The surface covered by this nanobody combines exposed strands, a short helix and the loops around them, mixing acidic side chains with hydrophobic ones. It belongs to ferrous iron transport protein A from Planctomycetales. All structures and binding outcomes here come from computer prediction, and none has been measured in the laboratory.

Target sequence: MSDIENPDQYTLDRLPVGATARVRAVQGDDAIAIRLLEMGILEGESIELVGAAPLGDPLEFRVQGYHLSLRKTEARRVVVEPDA

Starting nanobody: QVQLQESGGGLVQAGGSLRLSCAASGRTSSIYLMGWFRKAPGKEREFVAAIILRKDSTYYADSVKGRFAFSRDNAKNTVYLQMNSLKPEDTAVYYCVAGEPIRGNSVYLLALKYWGQGTQVTVSS

Predicted structure:
Amino acid sequence: MSDIENPDQYTLDRLPVGATARVRAVQGDDAIAIRLLEMGILEGESIELVGAAPLGDPLEFRVQGYHLSLRKTEARRVVVEPDA
Amino acid sequence: QVQLQESGGGLVQAGGSLRLSCAASGRTSSIYLMGWFRKAPGKEREFVAAIILRKDSTYYADSVKGRFAFSRDNAKNTVYLQMNSLKPEDTAVYYCVAGEPIRGNSVYLLALKYWGQGTQVTVSS
Repeated sequence: MSDIENPDQYTLDRLPVGATARVRAVQGDDAIAIRLLEMGILEGESIELVGAAPLGDPLEFRVQGYHLSLRKTEARRVVVEPDA
Repeated sequence: QVQLQESGGGLVQAGGSLRLSCAASGRTSSIYLMGWFRKAPGKEREFVAAIILRKDSTYYADSVKGRFAFSRDNAKNTVYLQMNSLKPEDTAVYYCVAGEPIRGNSVYLLALKYWGQGTQVTVSS
């Protein structure tokens, strides 16, 4: 079989409700990526998915003791390592 | 691989100015972002300013817009943060940061891999 299969990066939009993860990086080099860093989404920070809107988007997270909402397209920018 | 050296911190009265410097050395060709974060006692690390080097795009936290100005000297791999109209709330340890891209991928990854040791800025009222 092909050796070119891309393993999925585990991104913040894939986190189950109630789960926590550790931020590894933010993807991109544009204003959206910088805005995510500004919100405290930094390598090594813990982040929890606390809920989602009724249609599943946007998602609500807790980071650094406060809540923030991200659309799934924004959350896909955040590469994470889920907690055990 | 990359070392960051901050300088320019100190004690200043409210309304005053300071200029921070951060020199990058080592394998600096891989750096695509440089910037500043700060940490005050009892608070989380706070983004201050950053530049995307390849795009020459500068970004500021809302709390410092209009007061702080980011600049760089590409020949020296050095960035500066001119801090004007300083307030006691600006008191913090200021850290220079640098990020490098994901190699071999068309997507840049903003991983703030390199952090300086920090320089203290204290603003008295």

Residues are numbered sequentially along each chain, without an antibody numbering scheme. Each variant is made from, and compared with, the best design so far. At first that is the starting nanobody, which the model cannot place reliably on the target.

Q: What does V107S/L109Q do in CDR3?

A: Predicted binding is about the same, so the starting design stays. The binder's Gln109 hydrogen-bonds to target Gln9 and lies against Gln27, while Ser107 finds no consistent partner. A new hydrogen bond need not mean a better design.

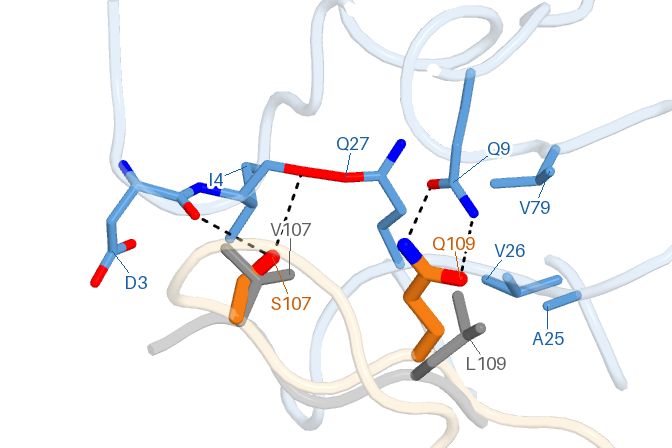
V107S/L109Q near target Gln9 and Gln27, with old side chains in gray, new ones in orange and target residues in blue. These views use one predicted model apiece and draw its polar contacts as dashes; the text follows the consensus of the predictions, so the two can differ.

Q: How does Y108D/K113V, also in CDR3, compare?

A: It leaves predicted binding essentially unchanged and is not kept. The mutations make the loop more negative, but the placement remains uncertain, so there are no contacts to interpret.

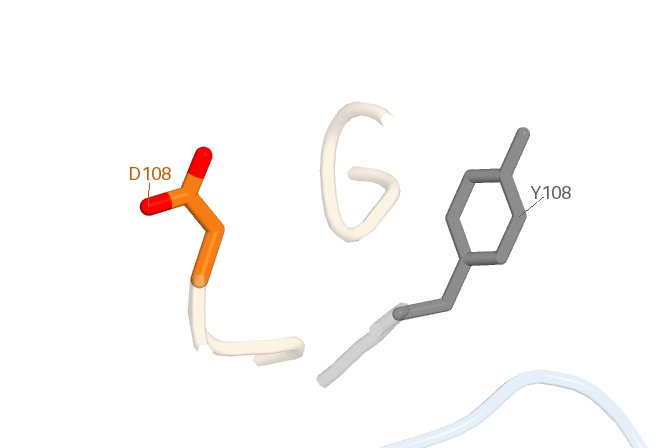
Y108D, with the old binder overlaid on the new pose and no target residue close enough to draw.

Q: What follows from L110G/A111D in the same loop?

A: Predicted binding is weaker, and the pair is dropped. Trading hydrophobic side chains for flexibility and charge may be costly, though without a dependable pose that is a guess.

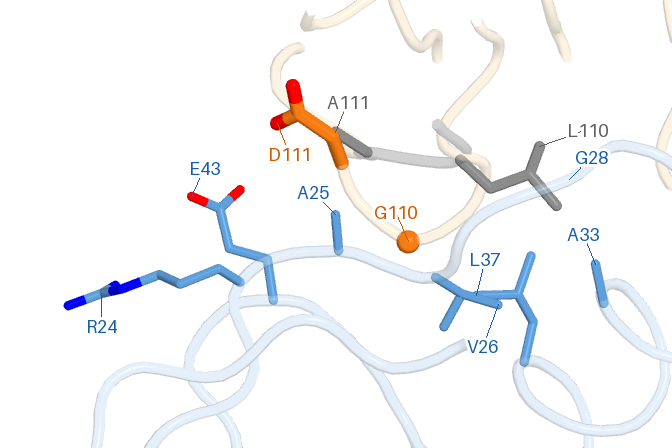
L110G/A111D with target Ala25, Val26 and Glu43.

Q: And I102T/Y108I, again in CDR3?

A: Predicted binding is stronger, making this the best design so far. The binder now has a defined position, with the backbone of its Ile108 hydrogen-bonded to that of target Gly28. Thr102 makes no lasting contact. Branched residues such as isoleucine favor an extended backbone, which may help the pairing, but neither mutation is tested alone.

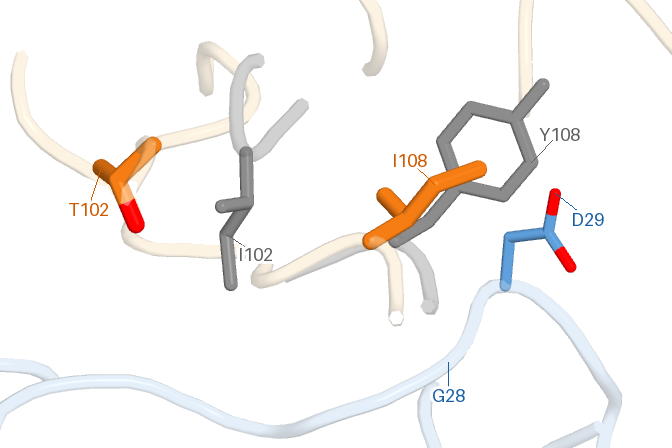
I102T/Y108I with target Gly28 and Asp29.

Q: What happens with L110K/L112K in CDR3?

A: Much weaker binding is predicted, and both are discarded. The binder's Leu110 had paired its backbone with target Val26 and rested against Gly28, while Leu112 grazed Leu42 and Glu43. With lysines, the placement becomes unreliable. Although the target is acidic, this stretch probably needs nonpolar side chains.

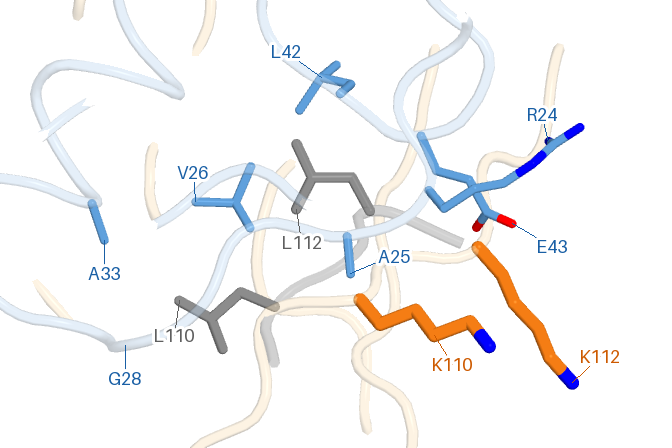
L110K/L112K with target Val26, Gly28, Leu42 and Glu43.

Q: What is the effect of V107I/L112I in CDR3?

A: Predicted binding holds level, so neither is adopted. Binder residue 107 still lies against target Gln27, and residue 112 still brushes Leu42 and Glu43. The binder's Leu110 adds contact with Asp29, to no evident benefit.

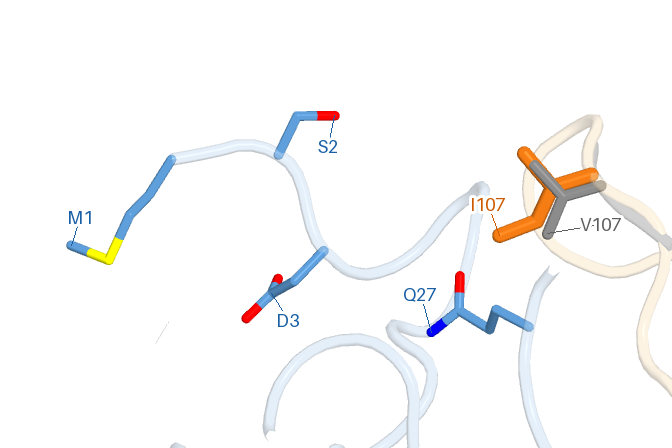
V107I with target Asp3 and Gln27.

Q: How does the CDR3 pair S106P/L109M fare?

A: It is set aside, with weaker predicted binding. The binder's Met109 reaches target Ala25 and Val79 as well as Gln27, which leucine already touched. Residue 106 shifts its faint contact from Asp3 to Asn6. The contacts do not explain the loss, though proline may constrain the loop unfavorably.

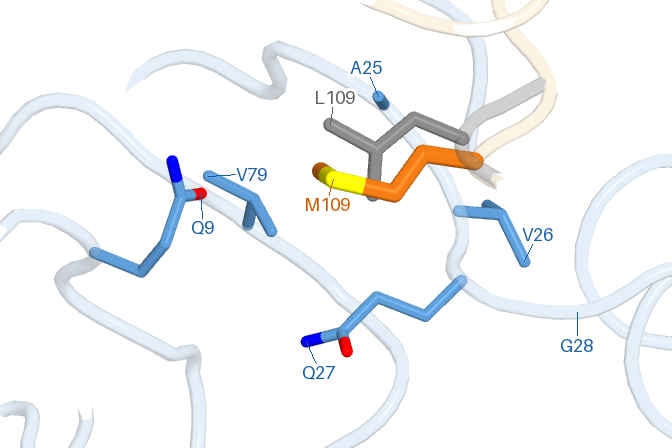
L109M with target Ala25, Gln27 and Val79.

Q: What about Y32H/G104V/N105G/L112I, spanning CDR1 and CDR3?

A: This variant has stronger predicted binding and becomes the best design so far. The binder's His32 hydrogen-bonds and packs against target Asp29, as tyrosine did. Val104 has no regular partner, Gly105 gives up a slight touch on Gln9, and Ile112 now also skims Leu37. Elsewhere, the binder's Leu109 gains Ala25 and Leu110 leaves Gly28. These small shifts single out no mutation.

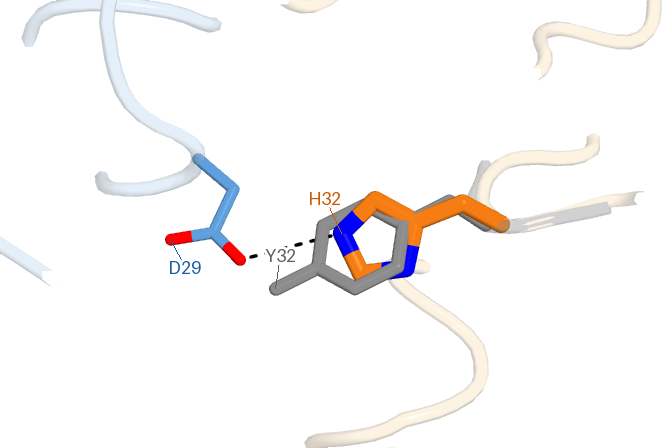
Y32H with target Asp29.

Q: What comes of I52M/A111V, in CDR2 and CDR3?

A: Predicted binding is far weaker, so it is rejected. Binder residue 52 still meets target Asp29 and Ile34, residue 111 still meets Ala25 and Glu43, and Leu110 adds Leu37. The contacts offer no explanation, although valine could crowd a space that suits alanine.

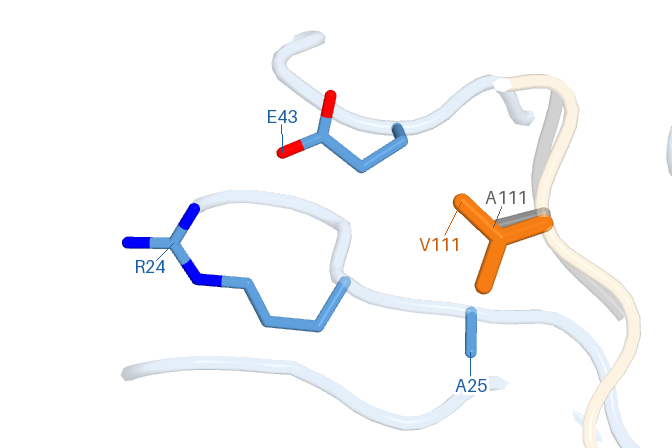
A111V with target Arg24, Ala25 and Glu43.

Q: What if H32Y/V104G restores two starting residues?

A: Predicted binding becomes weaker, so His32 and Val104 stay. The binder's Tyr32 keeps the hydrogen bond and packing with target Asp29, and position 104 remains without a steady partner. At least one of the two replaced residues apparently helps in a way the contacts do not reveal.

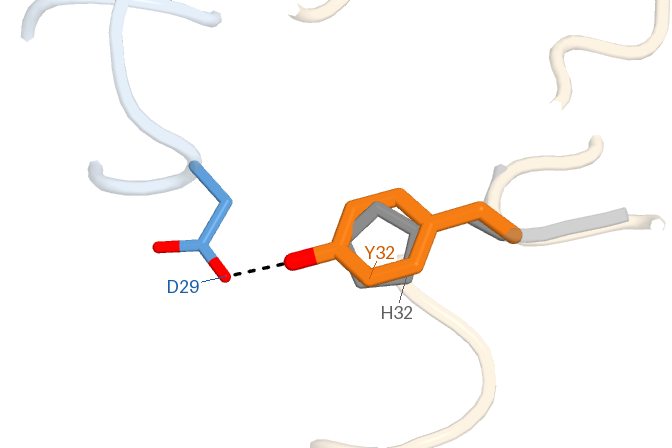
H32Y with target Asp29.

Q: Where does I52W/K55R/Y59R/I108N, in CDR2 and CDR3, lead?

A: It gives much weaker predicted binding and is abandoned. The binder's Ile52 had lain against target Asp29 and Ile34, Lys55 had formed a salt bridge and hydrogen bond with Asp29, Tyr59 had covered Ala31 and Ile34, and Ile108 had paired with Gly28. No trustworthy pose remains. Added bulk and charge beside the helix are plausible causes.

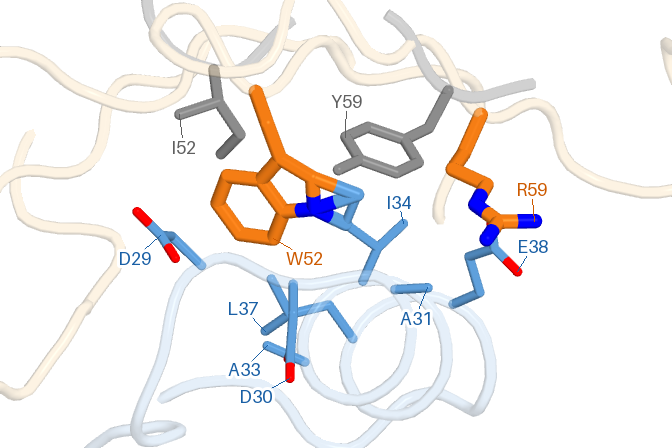
I52W/Y59R with target Asp29, Ala31 and Ile34.

Q: How does I52L/L110K, in the same two loops, turn out?

A: Predicted binding is far weaker, and the variant is dropped. The model no longer settles on a pose, leaving in doubt binder residue 52's packing on target Asp29 and Ile34 and residue 110's pairing with Val26. Lysine at 110 has now accompanied this result twice, making it the likelier cause.

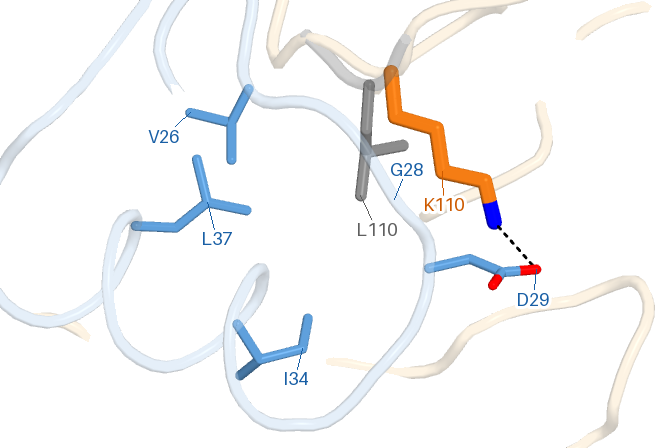
L110K with target Val26, Ile34 and Leu37.

Q: What does L33E/I108V do in CDR1 and CDR3?

A: Predicted binding is much weaker, so neither is retained, and the placement turns uncertain. The binder's Leu33 had lightly touched target Ile34 and Leu37, poor neighbors for a charged glutamate. Valine could in principle preserve Ile108's backbone bond to Gly28, so suspicion leans toward L33E.

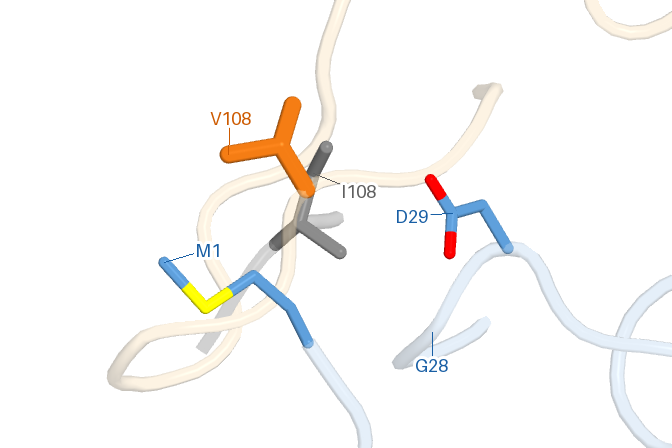
I108V, overlaid on the earlier design's pose, with target Gly28 and Asp29.

Q: And H32E/I108L/L109Q/I112L, in those same loops?

A: The prediction is far weaker binding, and the set is discarded. The binder's Glu32 replaces a hydrogen bond to target Asp29 with a nearby like charge, probably causing repulsion. Leu108 keeps the Gly28 pairing and touches Asp29, while Gln109 trades packing on Gln27 for a hydrogen bond to Gln9. Leu112 grazes only Leu42, Val104 gains Gln9, and Ala111 loses Ala25.

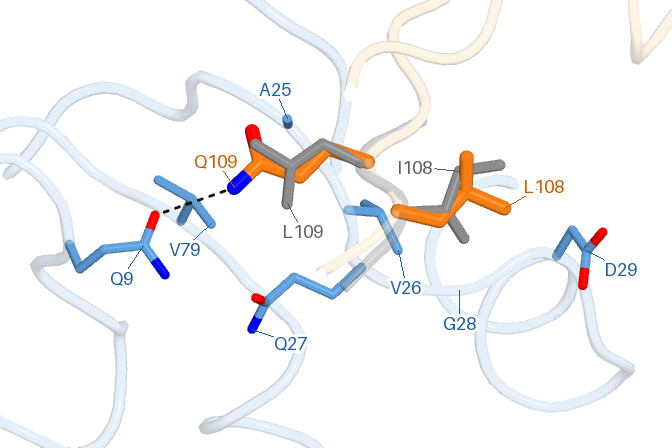
I108L/L109Q with target Gln9, Gln27, Gly28 and Asp29.

Q: What results from L33Q/Y59I/L110F/I112V, across all three CDRs?

A: Binding is predicted to be much weaker, so none carries forward, and no reliable pose emerges. The binder's Leu33, Tyr59 and Ile112 had touched a hydrophobic patch including target Ile34, Leu37 and Leu42, and Leu110 had paired with Val26. Reshaping so much may spoil the fit.

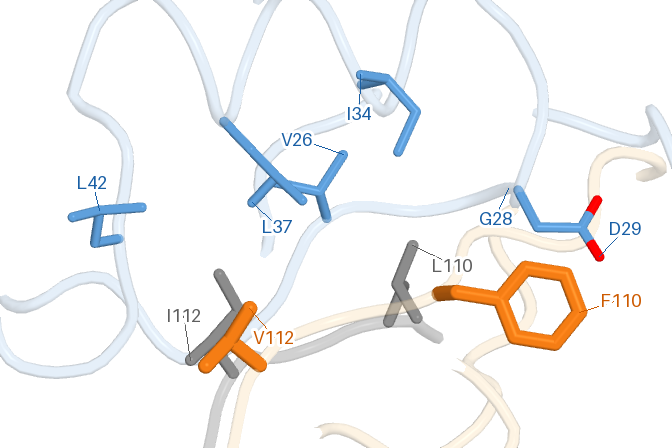
L110F/I112V, overlaid on the earlier design's pose, with target Val26, Leu37 and Leu42.

Q: What does P101A/V107I bring to CDR3?

A: Predicted binding is much stronger, and this becomes the best design so far. The binder's Ile107 lies against target Gln27 as valine did, Ala101 has no stable contact, and Leu109 loses Ala25. Contacts do not account for the gain. Since V107I appeared earlier in a neutral pair, removing proline may let the loop settle better, but that is untested alone.

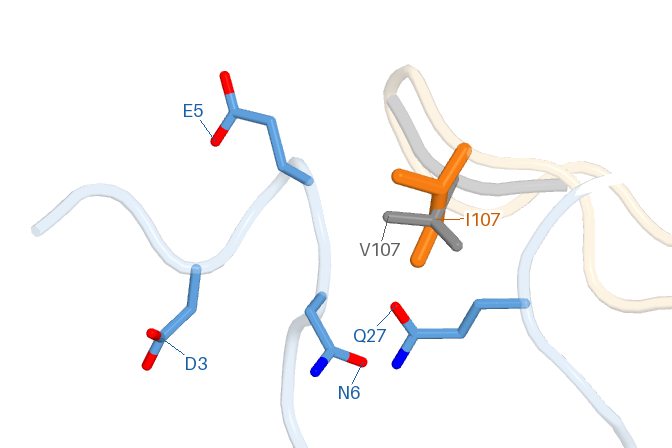
V107I with target Glu5, Asn6 and Gln27.

Q: How does Y59W/L110M, in CDR2 and CDR3, compare?

A: Weaker predicted binding rules it out. The binder's Trp59 still covers target Ala31 and Ile34, Met110 keeps leucine's Val26 pairing and Asp29 contact, and Lys113 gains a salt bridge to Glu43. Nothing here explains the decline, though the replacements may fit less snugly.

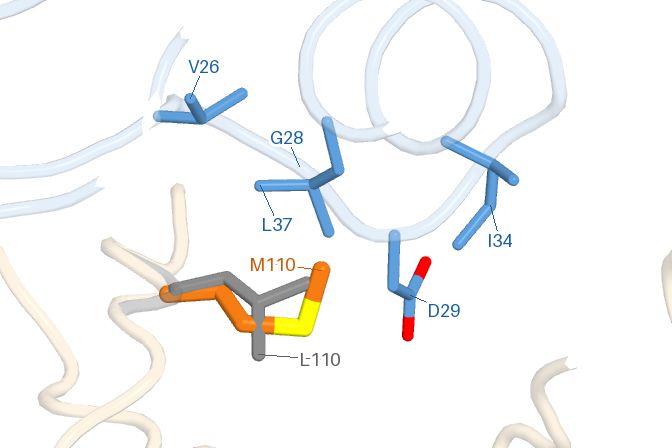
L110M with target Val26, Asp29 and Leu37.

Q: What happens with H32Y/K55R/G99E/V104T, touching every CDR?

A: Predicted binding is far weaker, and the variant is not kept. The binder's Tyr32 and Arg55 preserve their predecessors' bonds to target Asp29, and Arg55 adds one to its backbone. Leu110 regains Gly28, but Val104's slight contact with Ile4 and Glu5 disappears, Ile52 loses Asp29, and framework Glu44 loses Tyr66. Glu99 has no steady partner and might disturb the loop, but the cause is unresolved.

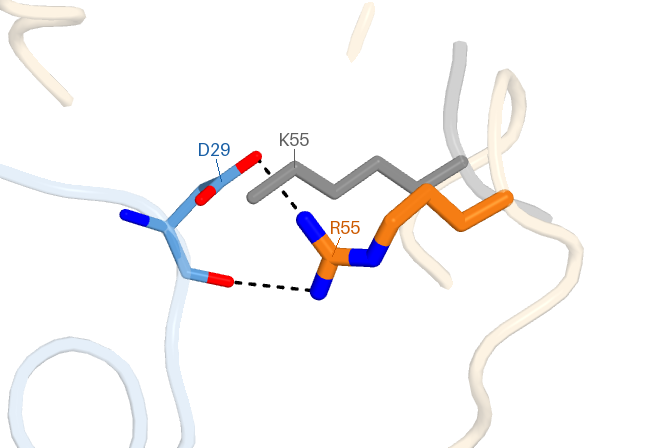
K55R with target Asp29.

The best design overall carries Y32H/P101A/I102T/G104V/N105G/V107I/Y108I/L112I. It has a confidently modelled interface and much stronger predicted binding than the start.

Final nanobody: QVQLQESGGGLVQAGGSLRLSCAASGRTSSIHLMGWFRKAPGKEREFVAAIILRKDSTYYADSVKGRFAFSRDNAKNTVYLQMNSLKPEDTAVYYCVAGEATRVGSIILLAIKYWGQGTQVTVSS

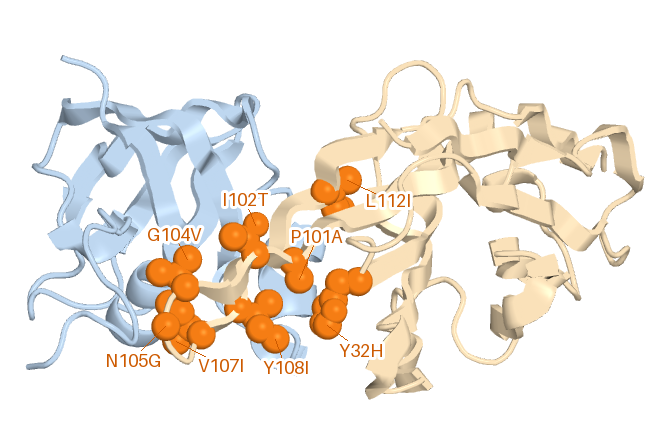
The final complex, with the target pale blue, the binder pale orange and side chains that differ from the start as orange spheres.

The predictions favor a CDR3 that runs along the target's exposed strand, with binder Ile108 and Leu110 pairing backbones with Gly28 and Val26. Nonpolar side chains suit this stretch: Ile107 and Leu109 against target Gln27, and a small Ala111 against Ala25 and Glu43.

Target Asp29 appears to want hydrogen-bond donors and positive charge, supplied by binder His32 and Lys55, with Ile52 packed alongside. Aromatic binder residues cover the hydrophobic patch: Tyr59 on Ala31 and Ile34, Phe47 on Ile34 and Glu38, and Phe37 and Trp115 on Leu42. The framework's Arg45 adds a salt bridge to target Glu45, and its Glu44 rests on Tyr66.

Because mutations always came in groups, the cautions are inferences. The predictions argue against acid at binder position 32, polar residues at 33, and replacing Ile52, Tyr59 or Leu110. They also favor attention to loop positions such as 101 and 104, which hardly touch the target, over simply adding contacts.